# Designing a minibinder against the putative pre-16S rRNA nuclease of Anaeromyxobacter sp.

Target sequence: MRYLGLDLGRARIGLALADDVLRTARPLSVVRHRTREADLASIAATLREWEVGTAVVGLPLNMDGSEGASARYARAFAEELARATGVPVELFDERLSTFEAESRLREQGFSARELRGRVDAEAAAVILQGWLDGRHA

Starting binder sequence: MKLTVHFGFYRSEEEAKKMKKIMEKILKAYKNGEMKEGKSKVKLLSYSVDVIEDSKGRYWARGILIVDTDDEDEVIDFGNEIYRDLFKAESQ

Predicted complex (target, then binder):
């Protein structure tokens, strides 16, 4: 079975892929945000292409664990994606995953502008790997 | 513009070094204009690949690429082609 991880950003959506054989997540692609409908269609096409059985959407909780606007958006997106595709969609706390990827990229001297487009797929991979690791604990 | 590609979550440095060799082969082909199936018109000017370790003891192959465009959308599309190629190569 294959799994797709999603990191929903304002301008871009990061995608990552994993399967049960390797049990390791890999960056797959970045999708430029257009409209919600276009984003859903692009993700649905990716689910079909890779024969994904479960999608995992990052849940960007506030530091205190509460849900803000971004977390509510992610939850609504996950619900709509599941409805539109019939693929099970789960939410996963992403608070720690984006920080590690951004820290490593900042150590390489990249500007904030250069970082935004390139951390999304890595962040999605960290999210998906965290979800996989929790399943096999 | 700089583009960084991470391909990872290896449990051993040896596995990441194998991916580093695969990434170098693919990037060399891009730099030499030998990638026939790609749609991107972005030119890869230079690259370097190393192995890095994250804070949880997992290893990544990291490519740092210099490309001939500053158009963010073109850079994203190019990166997506590279990720697809890396995934296919590892899966074989």
């Amino acid at each position: 079975m294959r799994y797709l991880g999603l990191d929903l950003g304002r301008a871009r959506i990061g995608l990552a892929l994993a399967d049960d054989v390797l049990r390791t997540a890999r960056p797959l692609s970045v999708v430029r945000h257009r409209t919600r409908e276009a984003d859903l269609a692009s993700i649905a096409a990716t689910l079909r292409e890779w024969e994904v059985g479960t999608a995992v959407v990052g849940l960007p909780l506030n530091m205190d664990g509460s849900e803000g606007a971004s977390a509510r958006y992610a939850r609504a997106f996950a619900e709509e994606l599941a409805r539109a595709t019939g693929v099970p969609v789960e939410l996963f706390d992403e608070r720690l995953s984006t920080f590690e990827a951004e820290s490593r990229l900042r150590e390489q001297g990249f500007s904030a502008r250069e970082l935004r487009g390139r951390v999304d797929a890595e962040a999605a991979a960290v999210i998906l790997q965290g979800w996989l690791d929790g399943r096999h604990a | 513009m700089k583009l960084t590609v991470h391909f990872g979550f290896y449990r051993s440095e040896e596995e990441a070094k194998k991916m580093k060799k695969i990434m170098e082969k693919i990037l060399k082909a891009y730099k030499n204009g030998e990638m026939k199936e790609g749609k991107s018109k972005v030119k890869l000017l230079s690259y370097s690949v190393d192995v890095i370790e994250d804070s949880k003891g997992r290893y990544w192959a990291r490519g740092i690429l210099i490309v001939d465009t500053d158009d963010e959308d073109e850079v994203i599309d190019f990166g997506n082609e590279i990720y697809r190629d890396l995934f296919k190569a590892e899966s074989q």

Nothing here has been assayed: the structures and all effects on binding are computed predictions.

## The binder's helix 2 and nearby strands

The first step is F87W, in helix 2. The starting design cannot be placed reliably on the target, so its Phe87 has no known partners. If F87W is introduced, the predicted verdict for binding is improvement, and this becomes the best design so far. Trp87 lies against the target's Leu17, Arg26 and Leu28 and hydrogen-bonds to the backbone of Pro27. Its broad indole ring, with an NH that phenylalanine lacks, probably anchors the helix.

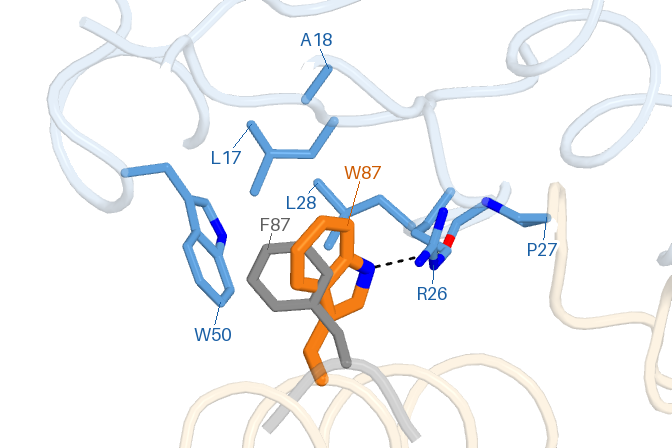
F87W near the target's Leu17, Arg26, Pro27 and Leu28, with the old side chain gray, the new one orange and target residues blue. The close-ups each come from a single predicted structure, whose polar contacts are dashed; the text goes by what most predictions agree on, which may be fewer bonds.

Next comes L3A+R62K+I76A. The binder's Leu3 grazes the target's Arg118, Arg62 rests against Gln108, and Ile76 covers Arg12 and Val30. Introducing these mutations lowers predicted affinity, and they are dropped. The binder no longer has a dependable placement. Removing Ile76's nonpolar bulk is a plausible cause, but the mutations are not tested separately.

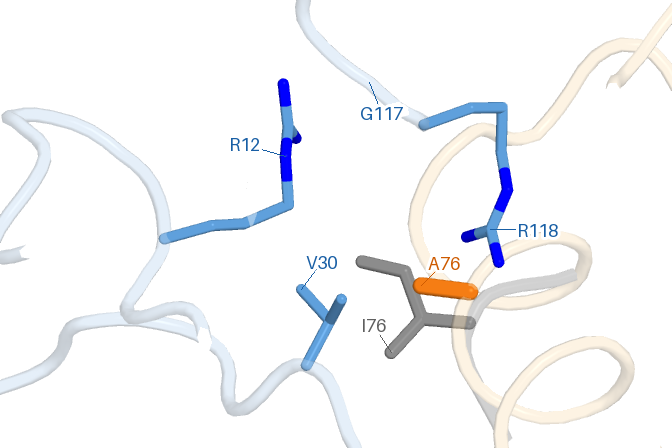
I76A, with the target's Arg12, Val30, Gly117 and Arg118.

W87Y replaces the tryptophan that meets the target's Leu17, Arg26, Pro27 and Leu28. Should it be made, recognition of the target is expected to deteriorate, so Trp87 stays. Tyrosine, like the original phenylalanine, leaves the complex uncertain, suggesting that a single aromatic ring is too small for this patch.

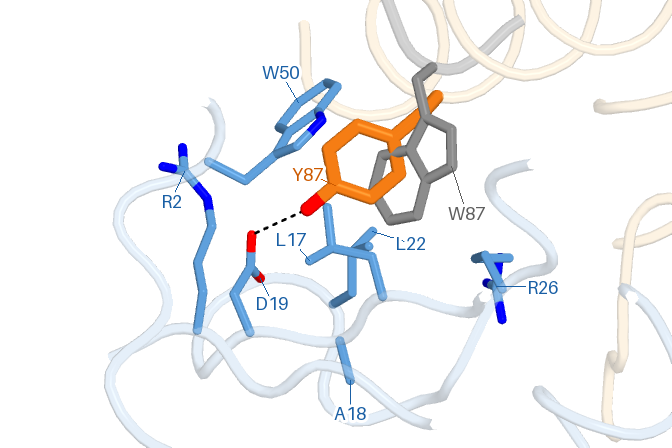
W87Y, with target residues including Leu17, Arg26 and Trp50.

G79L adds a side chain in helix 2, where the binder's Gly79 has no consistent contact with the target. If it is introduced, the computed verdict is severe impairment, and it is set aside. No reliable arrangement emerges. Leucine may crowd the interface as it currently sits, though the contacts do not establish this.

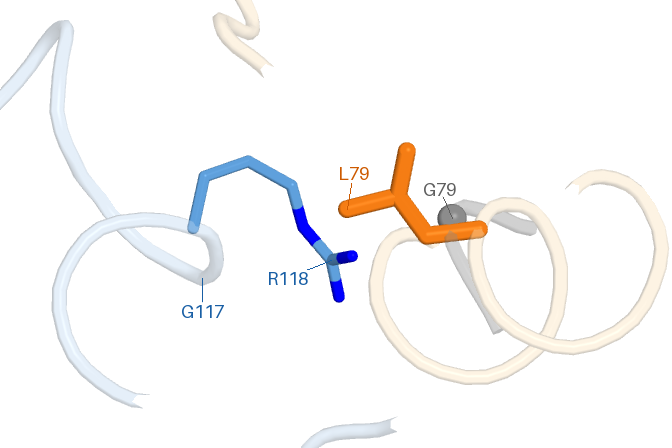
G79L laid onto the earlier design's pose, beside the target's Gly117 and Arg118.

In H6K+E72Y+W87E, the binder's His6 starts out touching the target's Leu105 and hydrogen-bonding to Gln108 and Glu122. Glu72 forms a salt bridge with the target's Arg12, and Trp87 occupies the patch around Leu28. Introducing the set sharply lowers predicted affinity, and it is discarded. The binding mode becomes unclear. A carboxylate seems ill suited to Trp87's largely nonpolar site, although the other mutations may contribute.

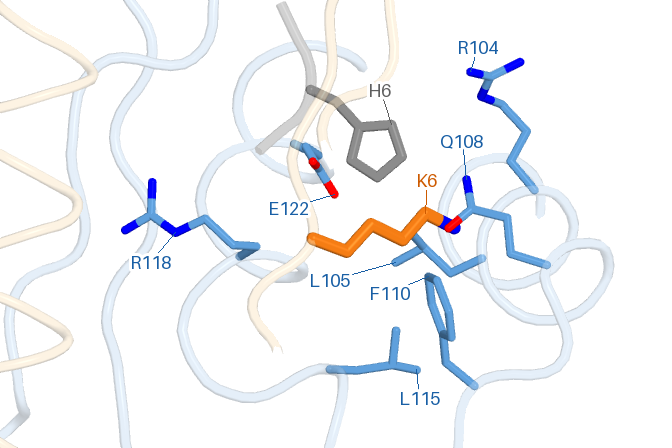
H6K laid onto the earlier design's pose, near the target's Leu105, Gln108 and Glu122.

## Strand 1 and the polar contacts of helix 2

F7Q changes a strand 1 phenylalanine that leans on the target's Arg26. Should it be made, predicted recognition continues about unaltered, and Phe7 is retained. Gln7 also lies along Arg26, so a ring appears unnecessary for that contact. Some contacts elsewhere lapse at no evident cost, including Trp87's hydrogen bond to the target's Pro27.

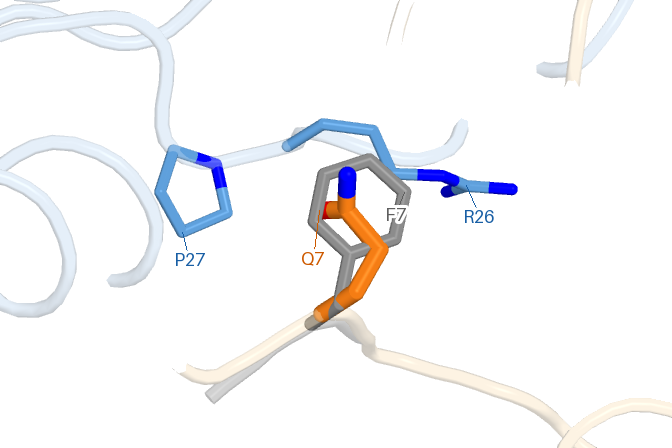
F7Q beside the target's Arg26 and Pro27.

R58P+N80H+E90G alters three polar residues. The binder's Arg58 only brushes the target's Glu100, Gln129 and Asp133; Asn80 touches Ser29 and hydrogen-bonds to the Val30 backbone; Glu90 pairs with Arg26. If the set is introduced, the modelled verdict is severe impairment, and it is not kept. The binder cannot be positioned with confidence. Proline in a strand, glycine in a helix and the loss of polar partners are all possible causes.

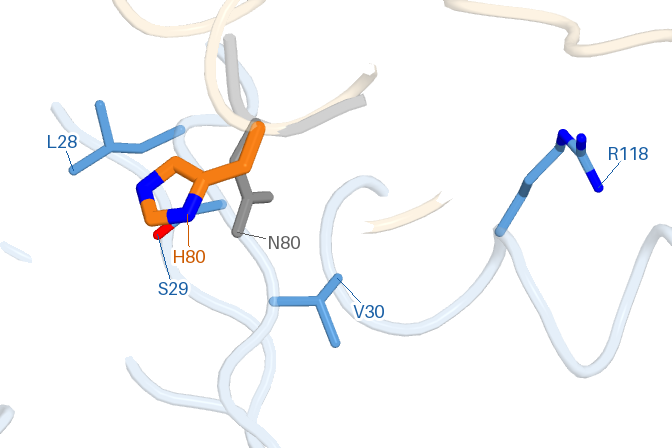
N80H, with the target's Leu28, Ser29, Val30 and Arg118.

L3F+E72D+E90R changes the binder's Leu3, in faint contact with the target's Arg118, and the glutamates that bridge to Arg12 and Arg26. Introducing it greatly lowers predicted affinity, so it too is dropped. The model finds no convincing complex. Arg90 could repel the target's Arg26, and the shorter Asp72 might miss Arg12, but neither effect is isolated.

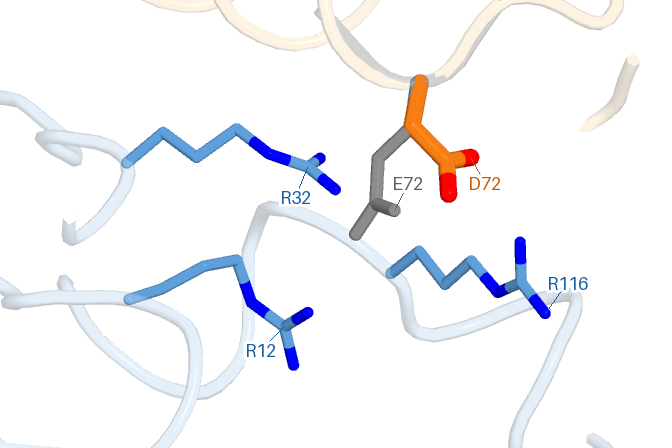
E72D laid onto the earlier design's pose, near the target's Arg12, Arg32 and Arg116.

N80E changes only the asparagine that meets the target's Ser29 and Val30 backbone. Should it be made, recognition is predicted to deteriorate greatly, and Asn80 stays. The placement is again unresolved. Asparagine's amide can donate a hydrogen bond to a backbone carbonyl, whereas the longer, charged glutamate cannot, which may explain the loss.

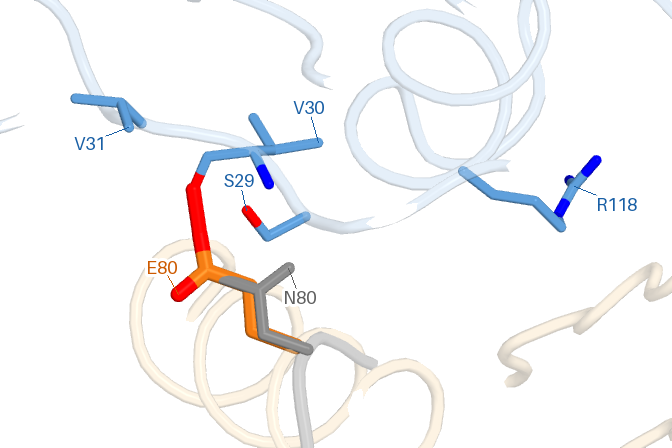
N80E, with the target's Ser29, Val30, Val31 and Arg118.

## The loop after strand 1

F9L changes a loop residue whose ring contacts the target's Ala125, Val126 and Gln129, while its backbone hydrogen-bonds to Ala25 and Arg26. If F9L is introduced, the predicted verdict is improvement, giving a new best design so far. Leu9 keeps those hydrogen bonds and nestles against Ala25, Ala125 and Gln129. The binder's Trp60 now reaches the target's Val126, and Phe7 reaches Pro27. A smaller nonpolar side chain may let its neighbours settle closer.

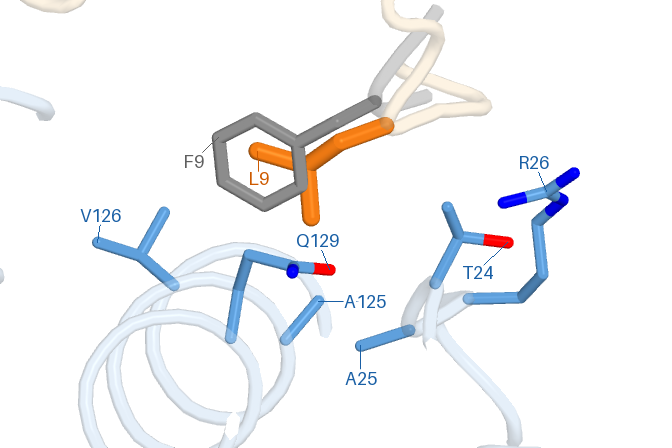
F9L among the target's Ala25, Arg26, Ala125, Val126 and Gln129.

Y10D replaces the adjacent tyrosine, which rests on the target's Arg26. Introducing it lowers computed affinity, and Tyr10 remains. Asp10 does form a salt bridge with Arg26, but Leu9 loses its backbone hydrogen bonds to the target's Ala25 and Arg26. The new charge pair apparently does not repay the disturbance to the loop.

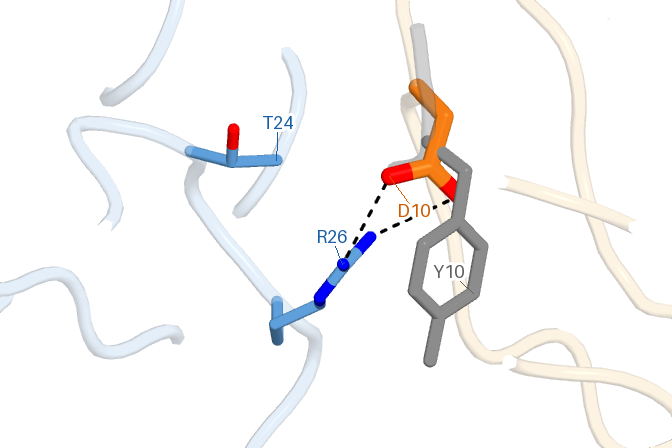
Y10D beside the target's Thr24 and Arg26.

## Strands 1 and 3 and their surroundings

H6S shortens the histidine that, at this stage, touches the target's Leu105 and hydrogen-bonds to Glu122. Should it be made, recognition is expected to improve, and the mutation is carried forward. Ser6 hydrogen-bonds to the target's Gln108 and contacts Phe110, while the binder's Thr4 gains Phe110 and Glu114 as partners. A small polar residue may seat the strand more comfortably, even though some contacts elsewhere disappear.

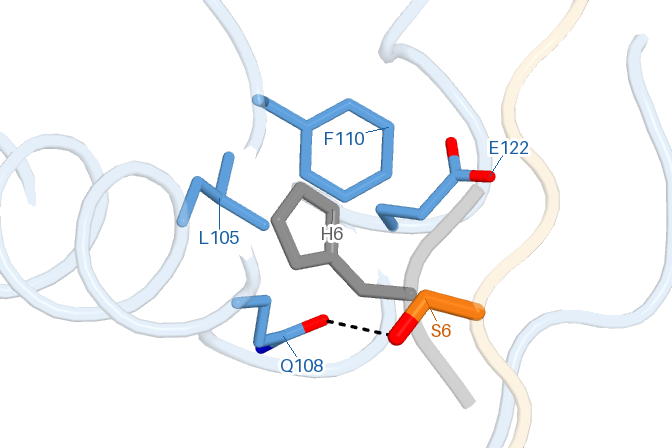
H6S, with the target's Leu105, Gln108, Phe110 and Glu122.

F7L returns to the binder's Phe7, which now spans the target's Arg26 and Pro27. If it is introduced, the predicted verdict is severe impairment, so Phe7 stays. Leu7 makes only glancing contact with Arg26, and Leu9 loses its backbone pairing with the target's Ala25. Since glutamine was tolerated in an earlier design, the trouble may be leucine's branched shape more than the missing ring.

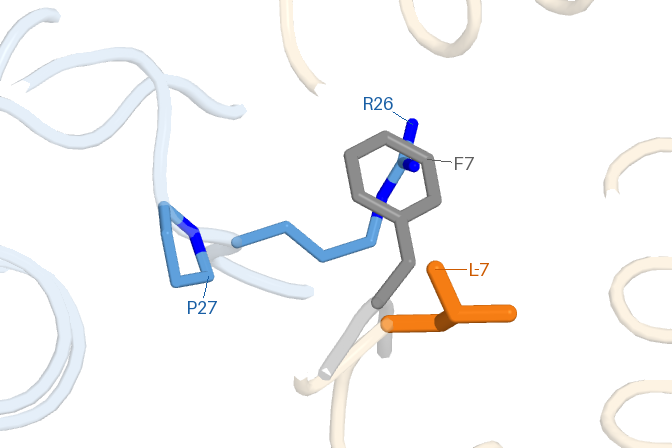
F7L beside the target's Arg26 and Pro27.

T4F replaces a threonine that touches the target's Phe110 and hydrogen-bonds to Glu114. Introducing it keeps predicted affinity about where it was, and the best design so far is unchanged. Phe4 lies against the target's Phe110 and Arg118, but the binder shifts and Ser6 lets go of Gln108 and Phe110. The gains and losses seem to cancel.

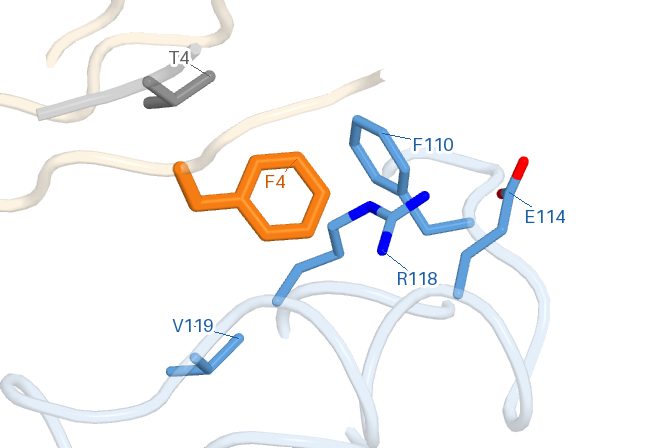
T4F, with the target's Phe110, Glu114, Arg118 and Val119.

T4F+R58Y+G79L combines two earlier mutations with a new one in strand 3. The binder's Thr4 meets the target's Phe110 and Glu114, Arg58 sits near the like-charged Arg104, and Gly79 has no regular partner. Should the set be made, modelled recognition improves, and all three are carried forward.

The binder shifts. Phe4 now contacts the target's Leu105, Phe110 and Arg118, Tyr58 hydrogen-bonds to Gln129 and Asp133, and Leu79 just reaches Gly117. Ser6 trades Gln108 and Phe110 for Glu122. Exchanging repulsion for hydrogen bonds at position 58 is an attractive explanation, but R58Y is never tried alone. G79L, harmful by itself in an earlier design, is tolerated here, perhaps because the new orientation makes room.

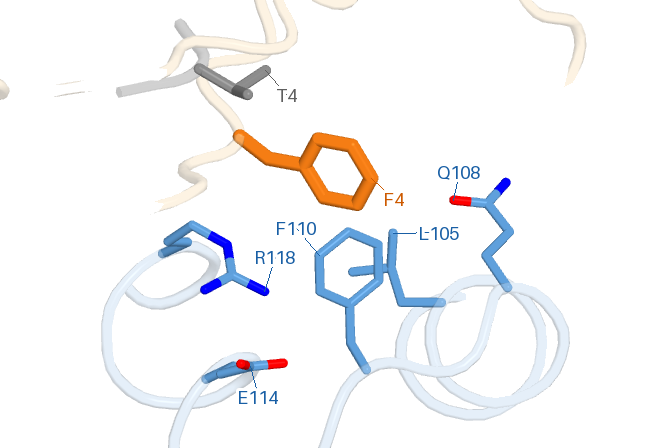
T4F in the combined variant, with the target's Leu105, Phe110, Glu114 and Arg118.

## The loop and helix 1

L9E puts a charge where the binder's Leu9 contacts the target's Ala25, Ala125 and Gln129, with backbone hydrogen bonds to Thr24, Ala25 and Arg26. If it is introduced, the predicted verdict is severe impairment, and Leu9 is kept. Glu9 leaves those partners for a salt bridge with the target's Arg104, the binder moves, and Phe4 loses Leu105. The original site probably suits a nonpolar side chain much better than a carboxylate.

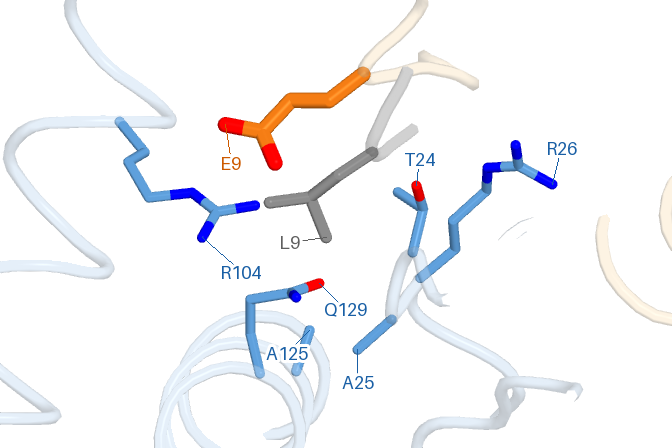
L9E, with the target's Ala25, Arg26, Arg104, Ala125 and Gln129.

K17E reverses a charge in the binder's helix 1, where Lys17 has no lasting contact with the target. Introducing it keeps predicted affinity essentially level, and it is not adopted. Glu17 is likewise out of contact, which presumably explains the indifference.

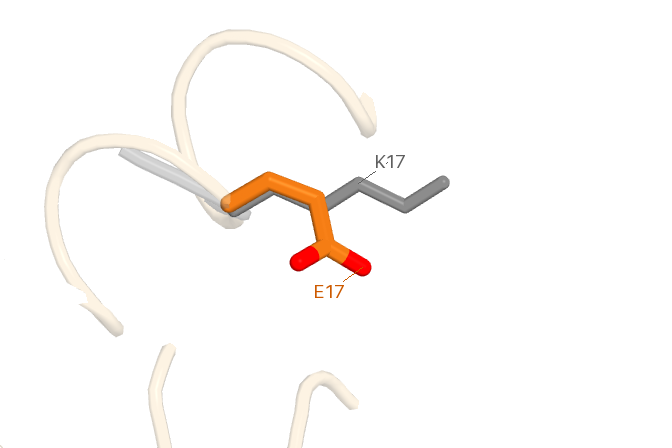
K17E, with no target residue close enough to be drawn.

## The resulting interface

The best design overall carries T4F+H6S+F9L+R58Y+G79L+F87W. Its predicted binding is far better than that of the start, and its interface is modelled with confidence.

Final binder sequence: MKLFVSFGLYRSEEEAKKMKKIMEKILKAYKNGEMKEGKSKVKLLSYSVDVIEDSKGYYWARGILIVDTDDEDEVIDFLNEIYRDLWKAESQ

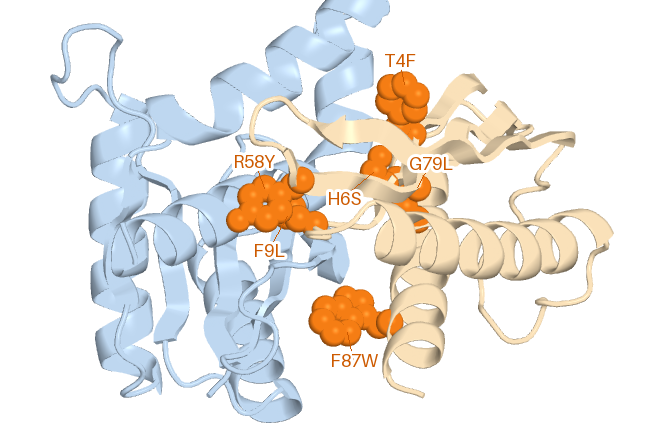
The whole final complex, with the target pale blue, the binder pale orange and side chains that differ from the start as orange spheres.

The predictions favor two nonpolar anchors on the binder. One is tryptophan at position 87, against the target's Leu17, Arg26, Leu28 and Trp50. The other is leucine at position 9, beside the target's Ala25, Ala125 and Gln129, with its backbone bonded along Thr24 to Arg26. Between them, aromatic residues at binder positions 7, 10, 60 and 83 line the target's Arg26 and Pro27, although glutamine was tolerated at 7.

The predictions also favor a small serine at binder position 6 and asparagine at 80, facing the target's Val30 backbone. Phe4 and Tyr58 suit the target's Phe110 and Gln129 regions, but are supported only as a set with Leu79. The binder's Glu72, Asp73 and Glu90 complement the target's Arg12, Arg32 and Arg26, and Ile76 covers Val30; none of these four is tested alone.

The changes to avoid, by these predictions, are single rings at binder position 87, leucine at 7, and acidic residues at 9, 10 or 80. Bulk at 79 depends on its context. A new salt bridge appears to be a poor trade when it costs the loop its backbone hydrogen bonds to the target.